The site on this Rhizobium glycosyltransferase family 29 protein posed a problem of mixed chemistry. Its largely helical surface set acidic side chains beside aromatic and aliphatic ones, so a binder had to cover nonpolar patches while accommodating charge. Every structure and binding outcome described here came from computation, and none from measurement.

Target sequence: MDRSVLDRVRTIAVIGNGAVDRRYAATIESHDLIIRFNDCRNFEECATRTDVVAVCNIGRAAKKLLSSPDWRNRPCVLEASQIWSTRDPLILPAMKRRLAESHPDLYDLCDDHTNDFGLFCAQTKKQHVVIPQSSYEAVFEELTAYWSGSYVTPSSGVIAISGALARFPNATITLAGFGHEGWEGHPFSAEKLLVDIWCQTTRVRRLENP

Starting sequence of the 78-residue minibinder: MKKYSLTKEEYEEIKEAVMRLLAIEYSRFGREPTEEDIKLNEEKFEEIAKEVIASGEKNLRQEIIKRGLLFIASVLRQ

Structure prediction before any mutation:
Amino acid sequence: MDRSVLDRVRTIAVIGNGAVDRRYAATIESHDLIIRFNDCRNFEECATRTDVVAVCNIGRAAKKLLSSPDWRNRPCVLEASQIWSTRDPLILPAMKRRLAESHPDLYDLCDDHTNDFGLFCAQTKKQHVVIPQSSYEAVFEELTAYWSGSYVTPSSGVIAISGALARFPNATITLAGFGHEGWEGHPFSAEKLLVDIWCQTTRVRRLENP
Amino acid sequence: MKKYSLTKEEYEEIKEAVMRLLAIEYSRFGREPTEEDIKLNEEKFEEIAKEVIASGEKNLRQEIIKRGLLFIASVLRQ
């Protein structure tokens, strides 16, 4: 990828699956790049343009998306020119070792479906981007600094923000739909603190005050 | 009971955490810290830790790390 192309992206909207006020739709639509997640739950509620769908590329969640004609035919997925796999396969051996003792019931969480998303992208003429290990490790190191409790893995949301910060060095990252709620395996209270700190220390901003 | 303190081991653990986060924060601006950047941040860490301990703050680790990150960001934005 030519660095000058990535340097030209100045505004990125990262839209989580939480609630977004419909009045922000025009603002969201005006960004150079719009990133949504997985099944794009609030697609019709807040805006329609989608450039990137970031996905969890491991475990049952990945398998479910890949086997779903409804997902493949979802307007946000059809429109997107890029799919981002949020978890670099290089993180999986260490993650598997860590979880074997603490969460044995998640025996298939580290099942790697990255190549299947690559095939999907080749078949549909989309760019497949794998968020590098370093972007995941940055999030993991920061959460470990703030959070003493156990958790399964950082959310795809914070991993994708970390990836966008690294990939687009000149872009402001605007967040909407991040309620920091959902699956209990994600350390959402620590992630809220992390994102609030990012708003003070990096190029991240919240579009609305939840 | 308003005063909170750090053991030597806790102090060094927090310092190591801040210094690991230094490299991460620099990478987000497309940079790597120099030896001078490392020395500057180690000196600032000592100042921050002393200030936070004296402040009566209950959550010493979190507050020291937060202020350390804010300082790192202030240097990167100049």

In the starting model, the binder's first helix lay against target Ala138, Glu141 and Glu142, while its third ran past target Ala145 and Tyr146 toward Gln200 and Thr201.

## Round 1: E25S

Binder Glu25 sat close to target Glu142, one negative charge beside another. E25S made predicted binding much stronger and was carried forward. Ser25 only grazed Glu142, so the gain probably came from relieving repulsion. Contacts also shifted elsewhere, with binder Ile24 now packing against Glu142 and binder Phe29 against target Leu165.

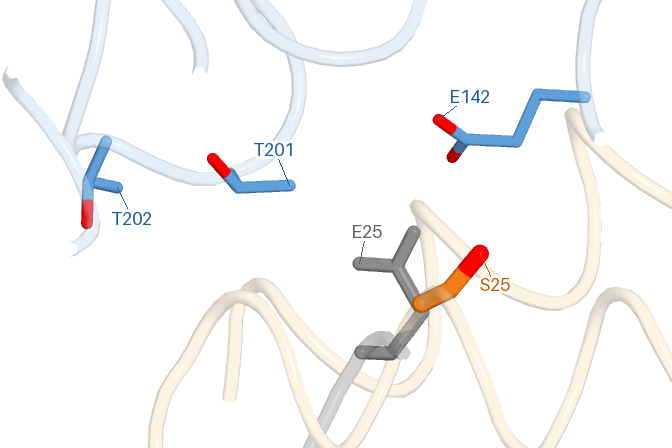
E25S near target Glu142, Thr201 and Thr202, with the old side chain gray, the new one orange and target residues blue. In every panel, a dashed line is a polar contact in that particular model; some don't hold up in repeat predictions, and the text doesn't count them.

## Round 2: I65Q

Binder Ile65, in the third helix, rested against target Tyr146. With I65Q in place, the binder was predicted to roughly match the best design so far, and Ile65 stayed. The glutamine hydrogen-bonded to target Thr144 and packed against Ala145, apparently trading one useful contact for others of similar worth.

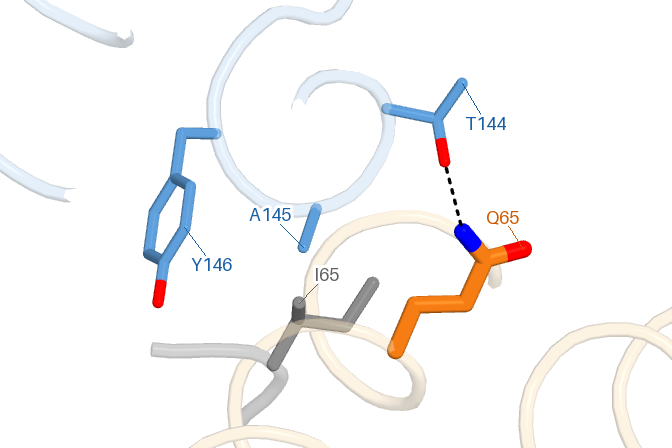
I65Q with target Thr144, Ala145 and Tyr146.

## Round 3: R28W

Binder Arg28, in the first helix, formed a salt bridge with target Glu142, hydrogen-bonded to Ser162 and lay against Leu165 and Trp198. What mattered about R28W was that it greatly weakened the modelled interaction, so it was dropped. The tryptophan packed broadly, against target Ser162, Leu165, Ala166, Trp198 and Thr202, and made a backbone hydrogen bond to Arg203. That evidently could not make up for losing the positive charge beside Glu142 and binder Ile24's packing on the target glutamates.

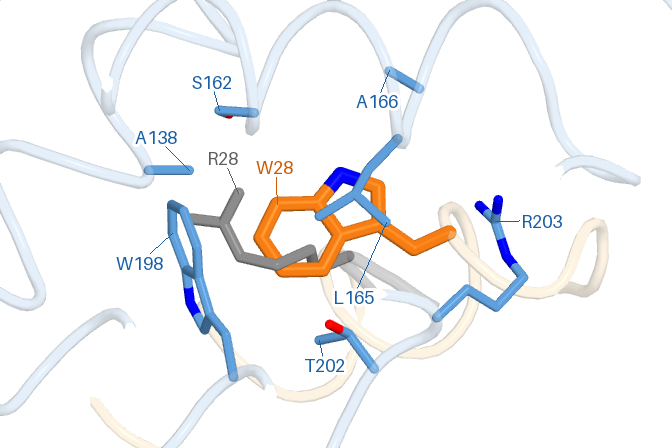
R28W among target Ser162, Leu165, Ala166, Trp198, Thr202 and Arg203.

## Round 4: R77H

Binder Arg77, near the end of the third helix, leaned on target Gln200. The R77H variant was predicted to bind less tightly than the best design so far and was set aside. The histidine touched target Thr201 instead; a shorter, stiffer and mostly neutral side chain may have suited this edge less well.

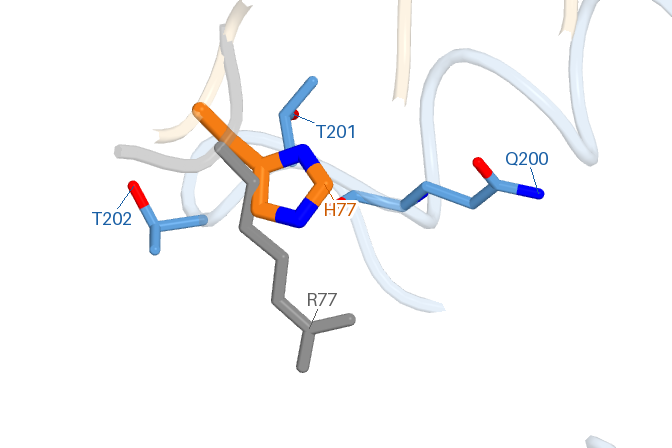
R77H with target Gln200, Thr201 and Thr202.

## Round 5: R28K and F29L

R28K altered the binder's salt-bridge partner for target Glu142, and F29L replaced a ring that lay against target Leu165, Trp198, Thr201 and Arg203. Together they made predicted binding much weaker and were discarded. No reliable bound arrangement emerged. Lysine kept the charge but lacked arginine's broad hydrogen-bonding group, and leucine offered less surface than phenylalanine; either could have been responsible.

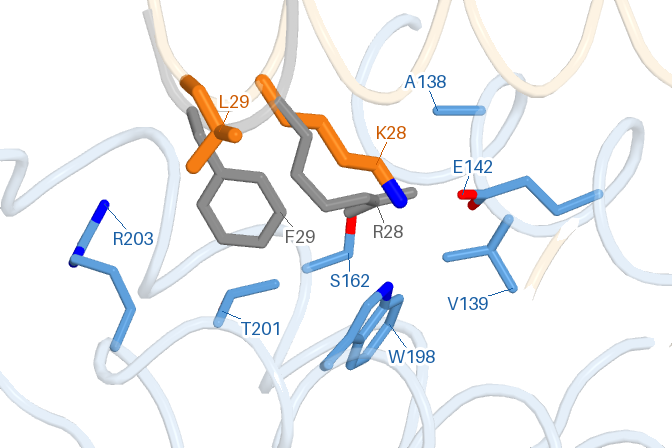
R28K and F29L, laid onto the earlier design's pose, near target Glu142, Ser162, Trp198, Thr201 and Arg203.

## Round 6: L21K and I24L

In the binder's first helix, Leu21 covered target Glu142 and Ala145, and Ile24 covered Ala138, Glu141 and Glu142. With L21K and I24L in place, the binder was predicted to fall far short of the best design so far, and neither was kept. The variant could not be placed with confidence. Despite the nearby acids, a charged lysine may have fitted poorly over Ala145, though this round could not separate the replacements.

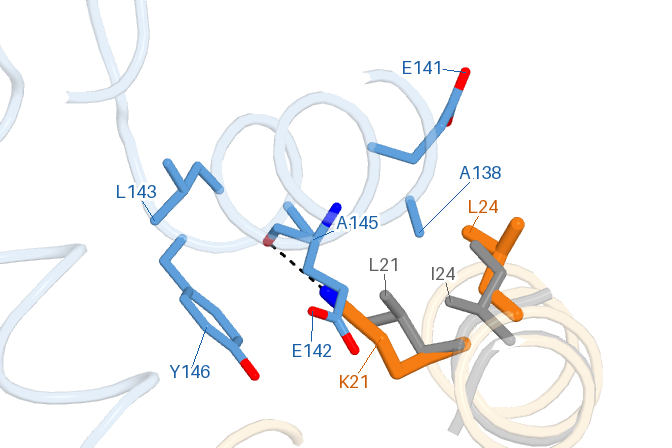
L21K and I24L with target Ala138, Glu141, Glu142, Ala145 and Tyr146.

## Round 7: R20T

Binder Arg20 formed a salt bridge with target Glu141. The key point about R20T was that it sharply weakened the predicted interaction, so the arginine stayed. The model gave no trustworthy complex. Threonine, short and uncharged, could not supply that ion pair, which probably helped anchor the first helix.

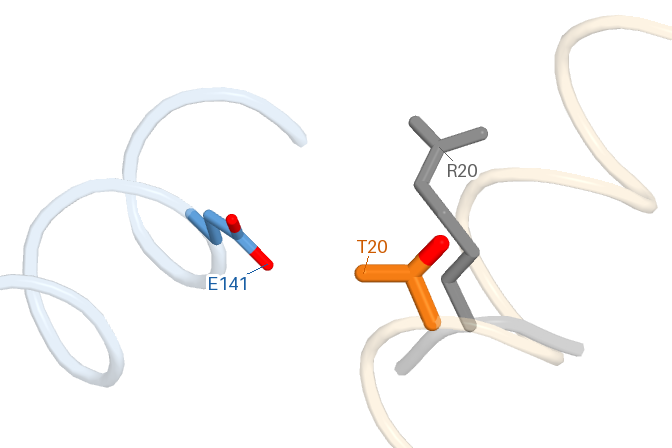
R20T beside target Glu141.

## Round 8: S27E and L70E

Binder Ser27 had no consistent target contact, and binder Leu70 only brushed target Ile197. The complex carrying S27E and L70E was predicted to be tighter than that of the best design so far, and both were carried forward. Glu70 packed against Ile197, presumably through its methylene groups, while Glu27 made no lasting contact. Binder Arg28 and Gln62 lost their hydrogen bonds to the target, so the contacts did not clearly explain the gain, and neither replacement could be credited alone.

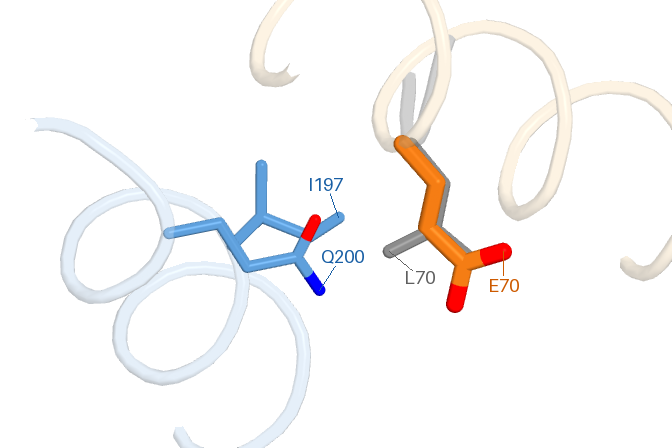
L70E with target Ile197 and Gln200.

## Round 9: I24N and Q62R

Binder Ile24 lay across target Ala138, Glu141 and Glu142, and binder Gln62 against target Tyr146. I24N with Q62R made computed binding far weaker, and both were dropped. Arg62 still touched Tyr146, while Asn24 kept Ala138 and hydrogen-bonded to Glu141 but lost Glu142. Reduced nonpolar cover at position 24 was a plausible cause, although the arginine may have contributed.

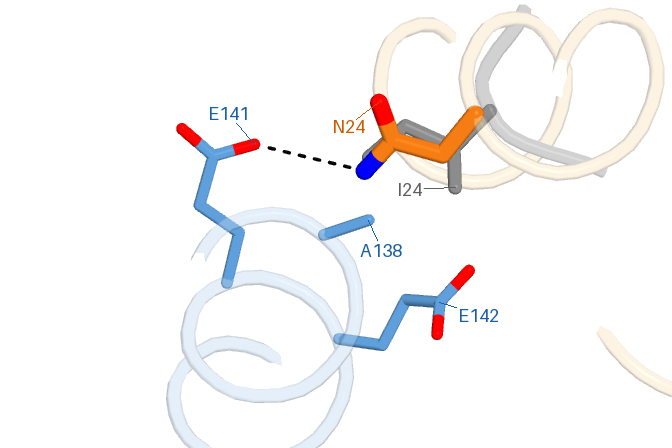
I24N with target Ala138, Glu141 and Glu142.

## Round 10: I24L

The same binder isoleucine, spanning target Ala138 and the neighbouring glutamates, was next replaced alone. With I24L in place, the binder was expected to perform about as well as the best design so far, which was retained. Leucine gave up Ala138 but still packed against Glu141 and Glu142, suggesting that either aliphatic shape could serve. This pointed toward L21K as the main trouble in round 6, albeit on an earlier design.

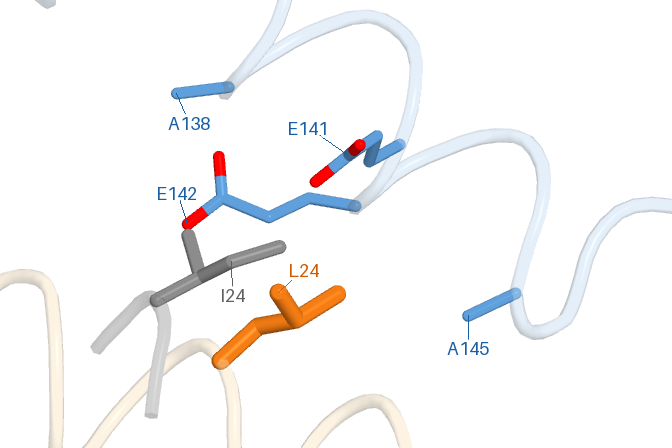
I24L with target Ala138, Glu141, Glu142 and Ala145.

## Round 11: S25G and A73I

Binder Ser25 grazed target Glu142, and binder Ala73 lay just within reach of target Ile197, Gln200 and Thr201. The notable thing about S25G with A73I was that the pair severely weakened the predicted interaction, so it was rejected. No dependable binding geometry was found. Glycine could have loosened the first helix, or isoleucine could have crowded the target.

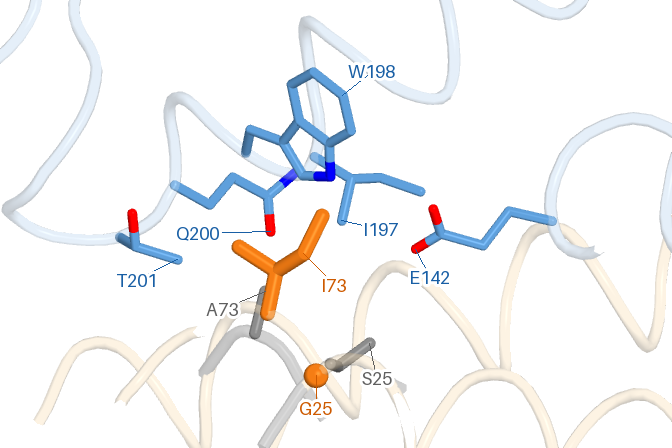
A73I and S25G, laid onto the earlier design's pose, near target Glu142, Ile197, Gln200 and Thr201.

## Round 12: L21I and K66R

Binder Leu21 touched target Glu142 and Ala145, and binder Lys66, in the third helix, touched target Leu193. The L21I and K66R variant was predicted to bind less tightly than the best design so far and was not kept. Ile21 held Glu142 but lost Ala145, while Arg66 kept Leu193 and added Tyr146. Isoleucine's different branching may have fitted less well, but the effects could not be separated.

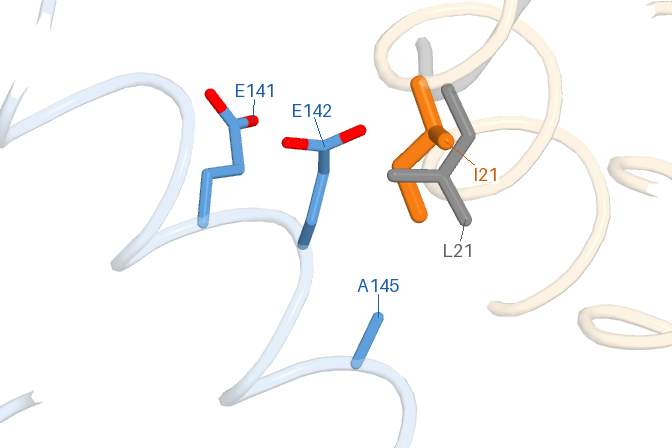
L21I with target Glu141, Glu142 and Ala145.

## Round 13: V75L

Binder Val75, in the third helix, made no regular contact with the target. V75L made predicted binding stronger and was carried forward. Leu75 had no steady contact either, but binder Arg28 regained its hydrogen bond to target Ser162, and binder Ile65 reached target Ala145 as binder Leu21 left it. The effect was presumably indirect, perhaps because leucine favors helices more than valine does.

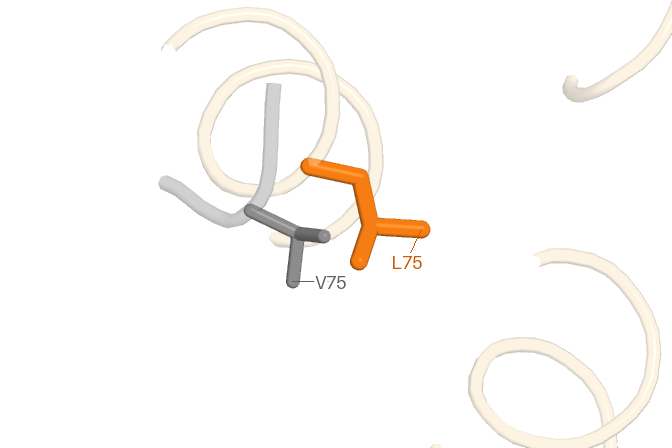
V75L, with no target residue close enough to be drawn.

## Round 14: R77K

Binder Arg77 now hydrogen-bonded to the backbone of target Gln200 and packed against Gln200 and Thr201. With R77K in place, the binder was predicted to be about level with the best design so far, and the arginine stayed. Lys77 only skimmed target Gln200 and Thr202. Taken with the histidine result, this suggested that a long, flexible, positive side chain mattered more than those particular contacts.

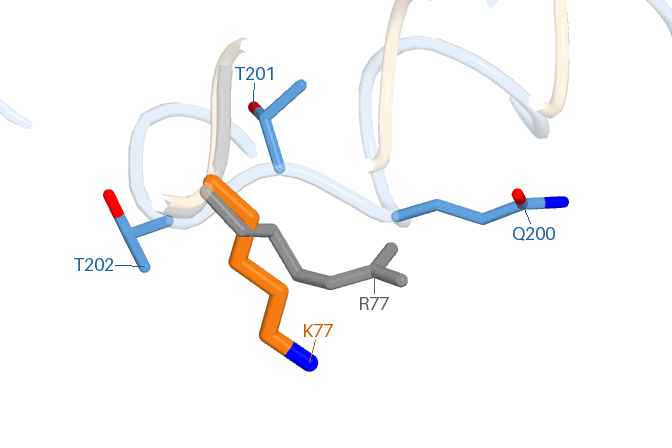
R77K with target Gln200, Thr201 and Thr202.

## Round 15: S25G

Binder Ser25, in marginal contact with target Glu142, was this time replaced alone. The lesson of S25G was that it greatly weakened the modelled interaction, and it was discarded. Again there was no credible bound structure. Glycine avoided charge repulsion just as serine did, so its flexibility within the helix was the likelier problem. It could have accounted for round 11, leaving the effect of A73I unknown.

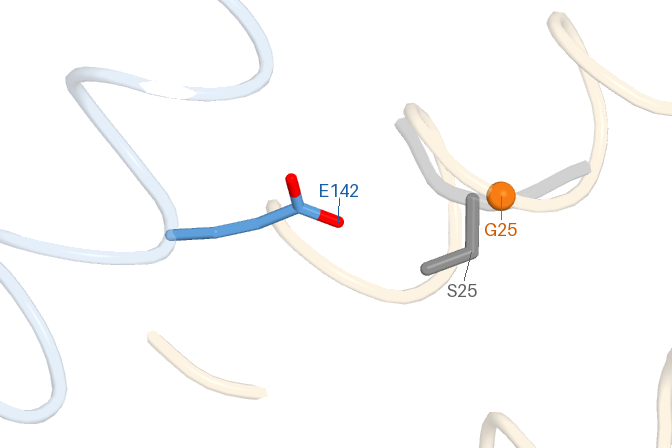
S25G, laid onto the earlier design's pose, beside target Glu142.

## Round 16: R61T

Binder Arg61 reached from the third helix to hydrogen-bond with the backbone of target Ala145. The R61T variant was predicted to bind far less tightly than the best design so far and was dropped. Thr61 made no sustained contact, and binder Ile24 lost its packing on target Glu141 and Glu142. Arginine's reach may have helped keep the binder seated, although its hydrogen bond had also vanished in round 10 without apparent cost.

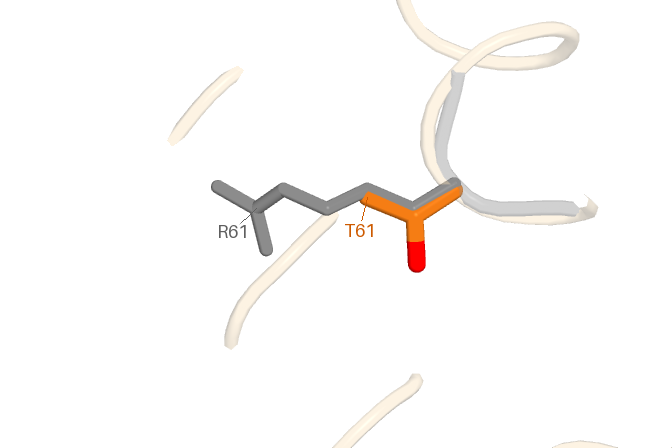
R61T, with the old binder laid onto the new pose and no target residue close enough to be drawn.

## The resulting design

The best design overall came from round 13 and carried E25S, S27E, L70E and V75L. It had a confidently modelled interface and was predicted to bind far better than the starting design.

Final sequence: MKKYSLTKEEYEEIKEAVMRLLAISYERFGREPTEEDIKLNEEKFEEIAKEVIASGEKNLRQEIIKRGLEFIASLLRQ

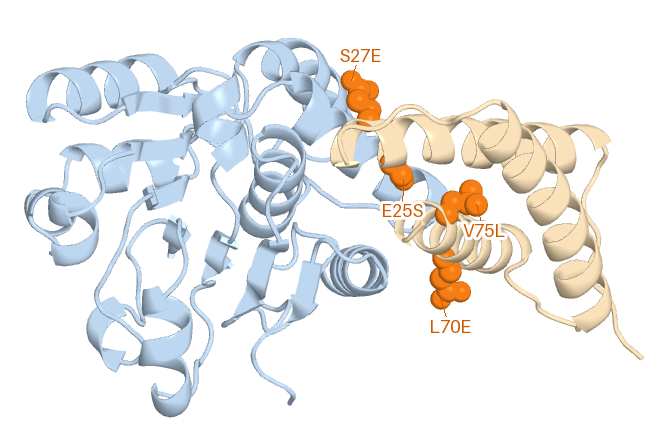
The whole final complex, with the target pale blue, the binder pale orange and side chains that differ from the start as orange spheres.

## What the predictions favored

The predictions favored arginines at binder positions 20 and 28, paired with target Glu141 and Glu142, and another at 61, reaching the backbone of target Ala145. Nonpolar cover came from binder Leu21, isoleucine or leucine at 24, and Phe29 over target Leu165 and Trp198, although positions 21 and 29 were only changed alongside others. Serine suited position 25.

Along the binder's third helix, position 65 accepted isoleucine or glutamine near target Ala145, Leu69 and Glu70 lay against target Ile197, and position 77 accepted arginine or lysine. Leucine was preferred to valine at 75, away from the target.

The changes to avoid, by these predictions, were an acid or glycine at binder position 25, threonine at 20 or 61, tryptophan at 28 and histidine at 77. Lysine at 21 and asparagine at 24 were suspect, but neither was tested alone.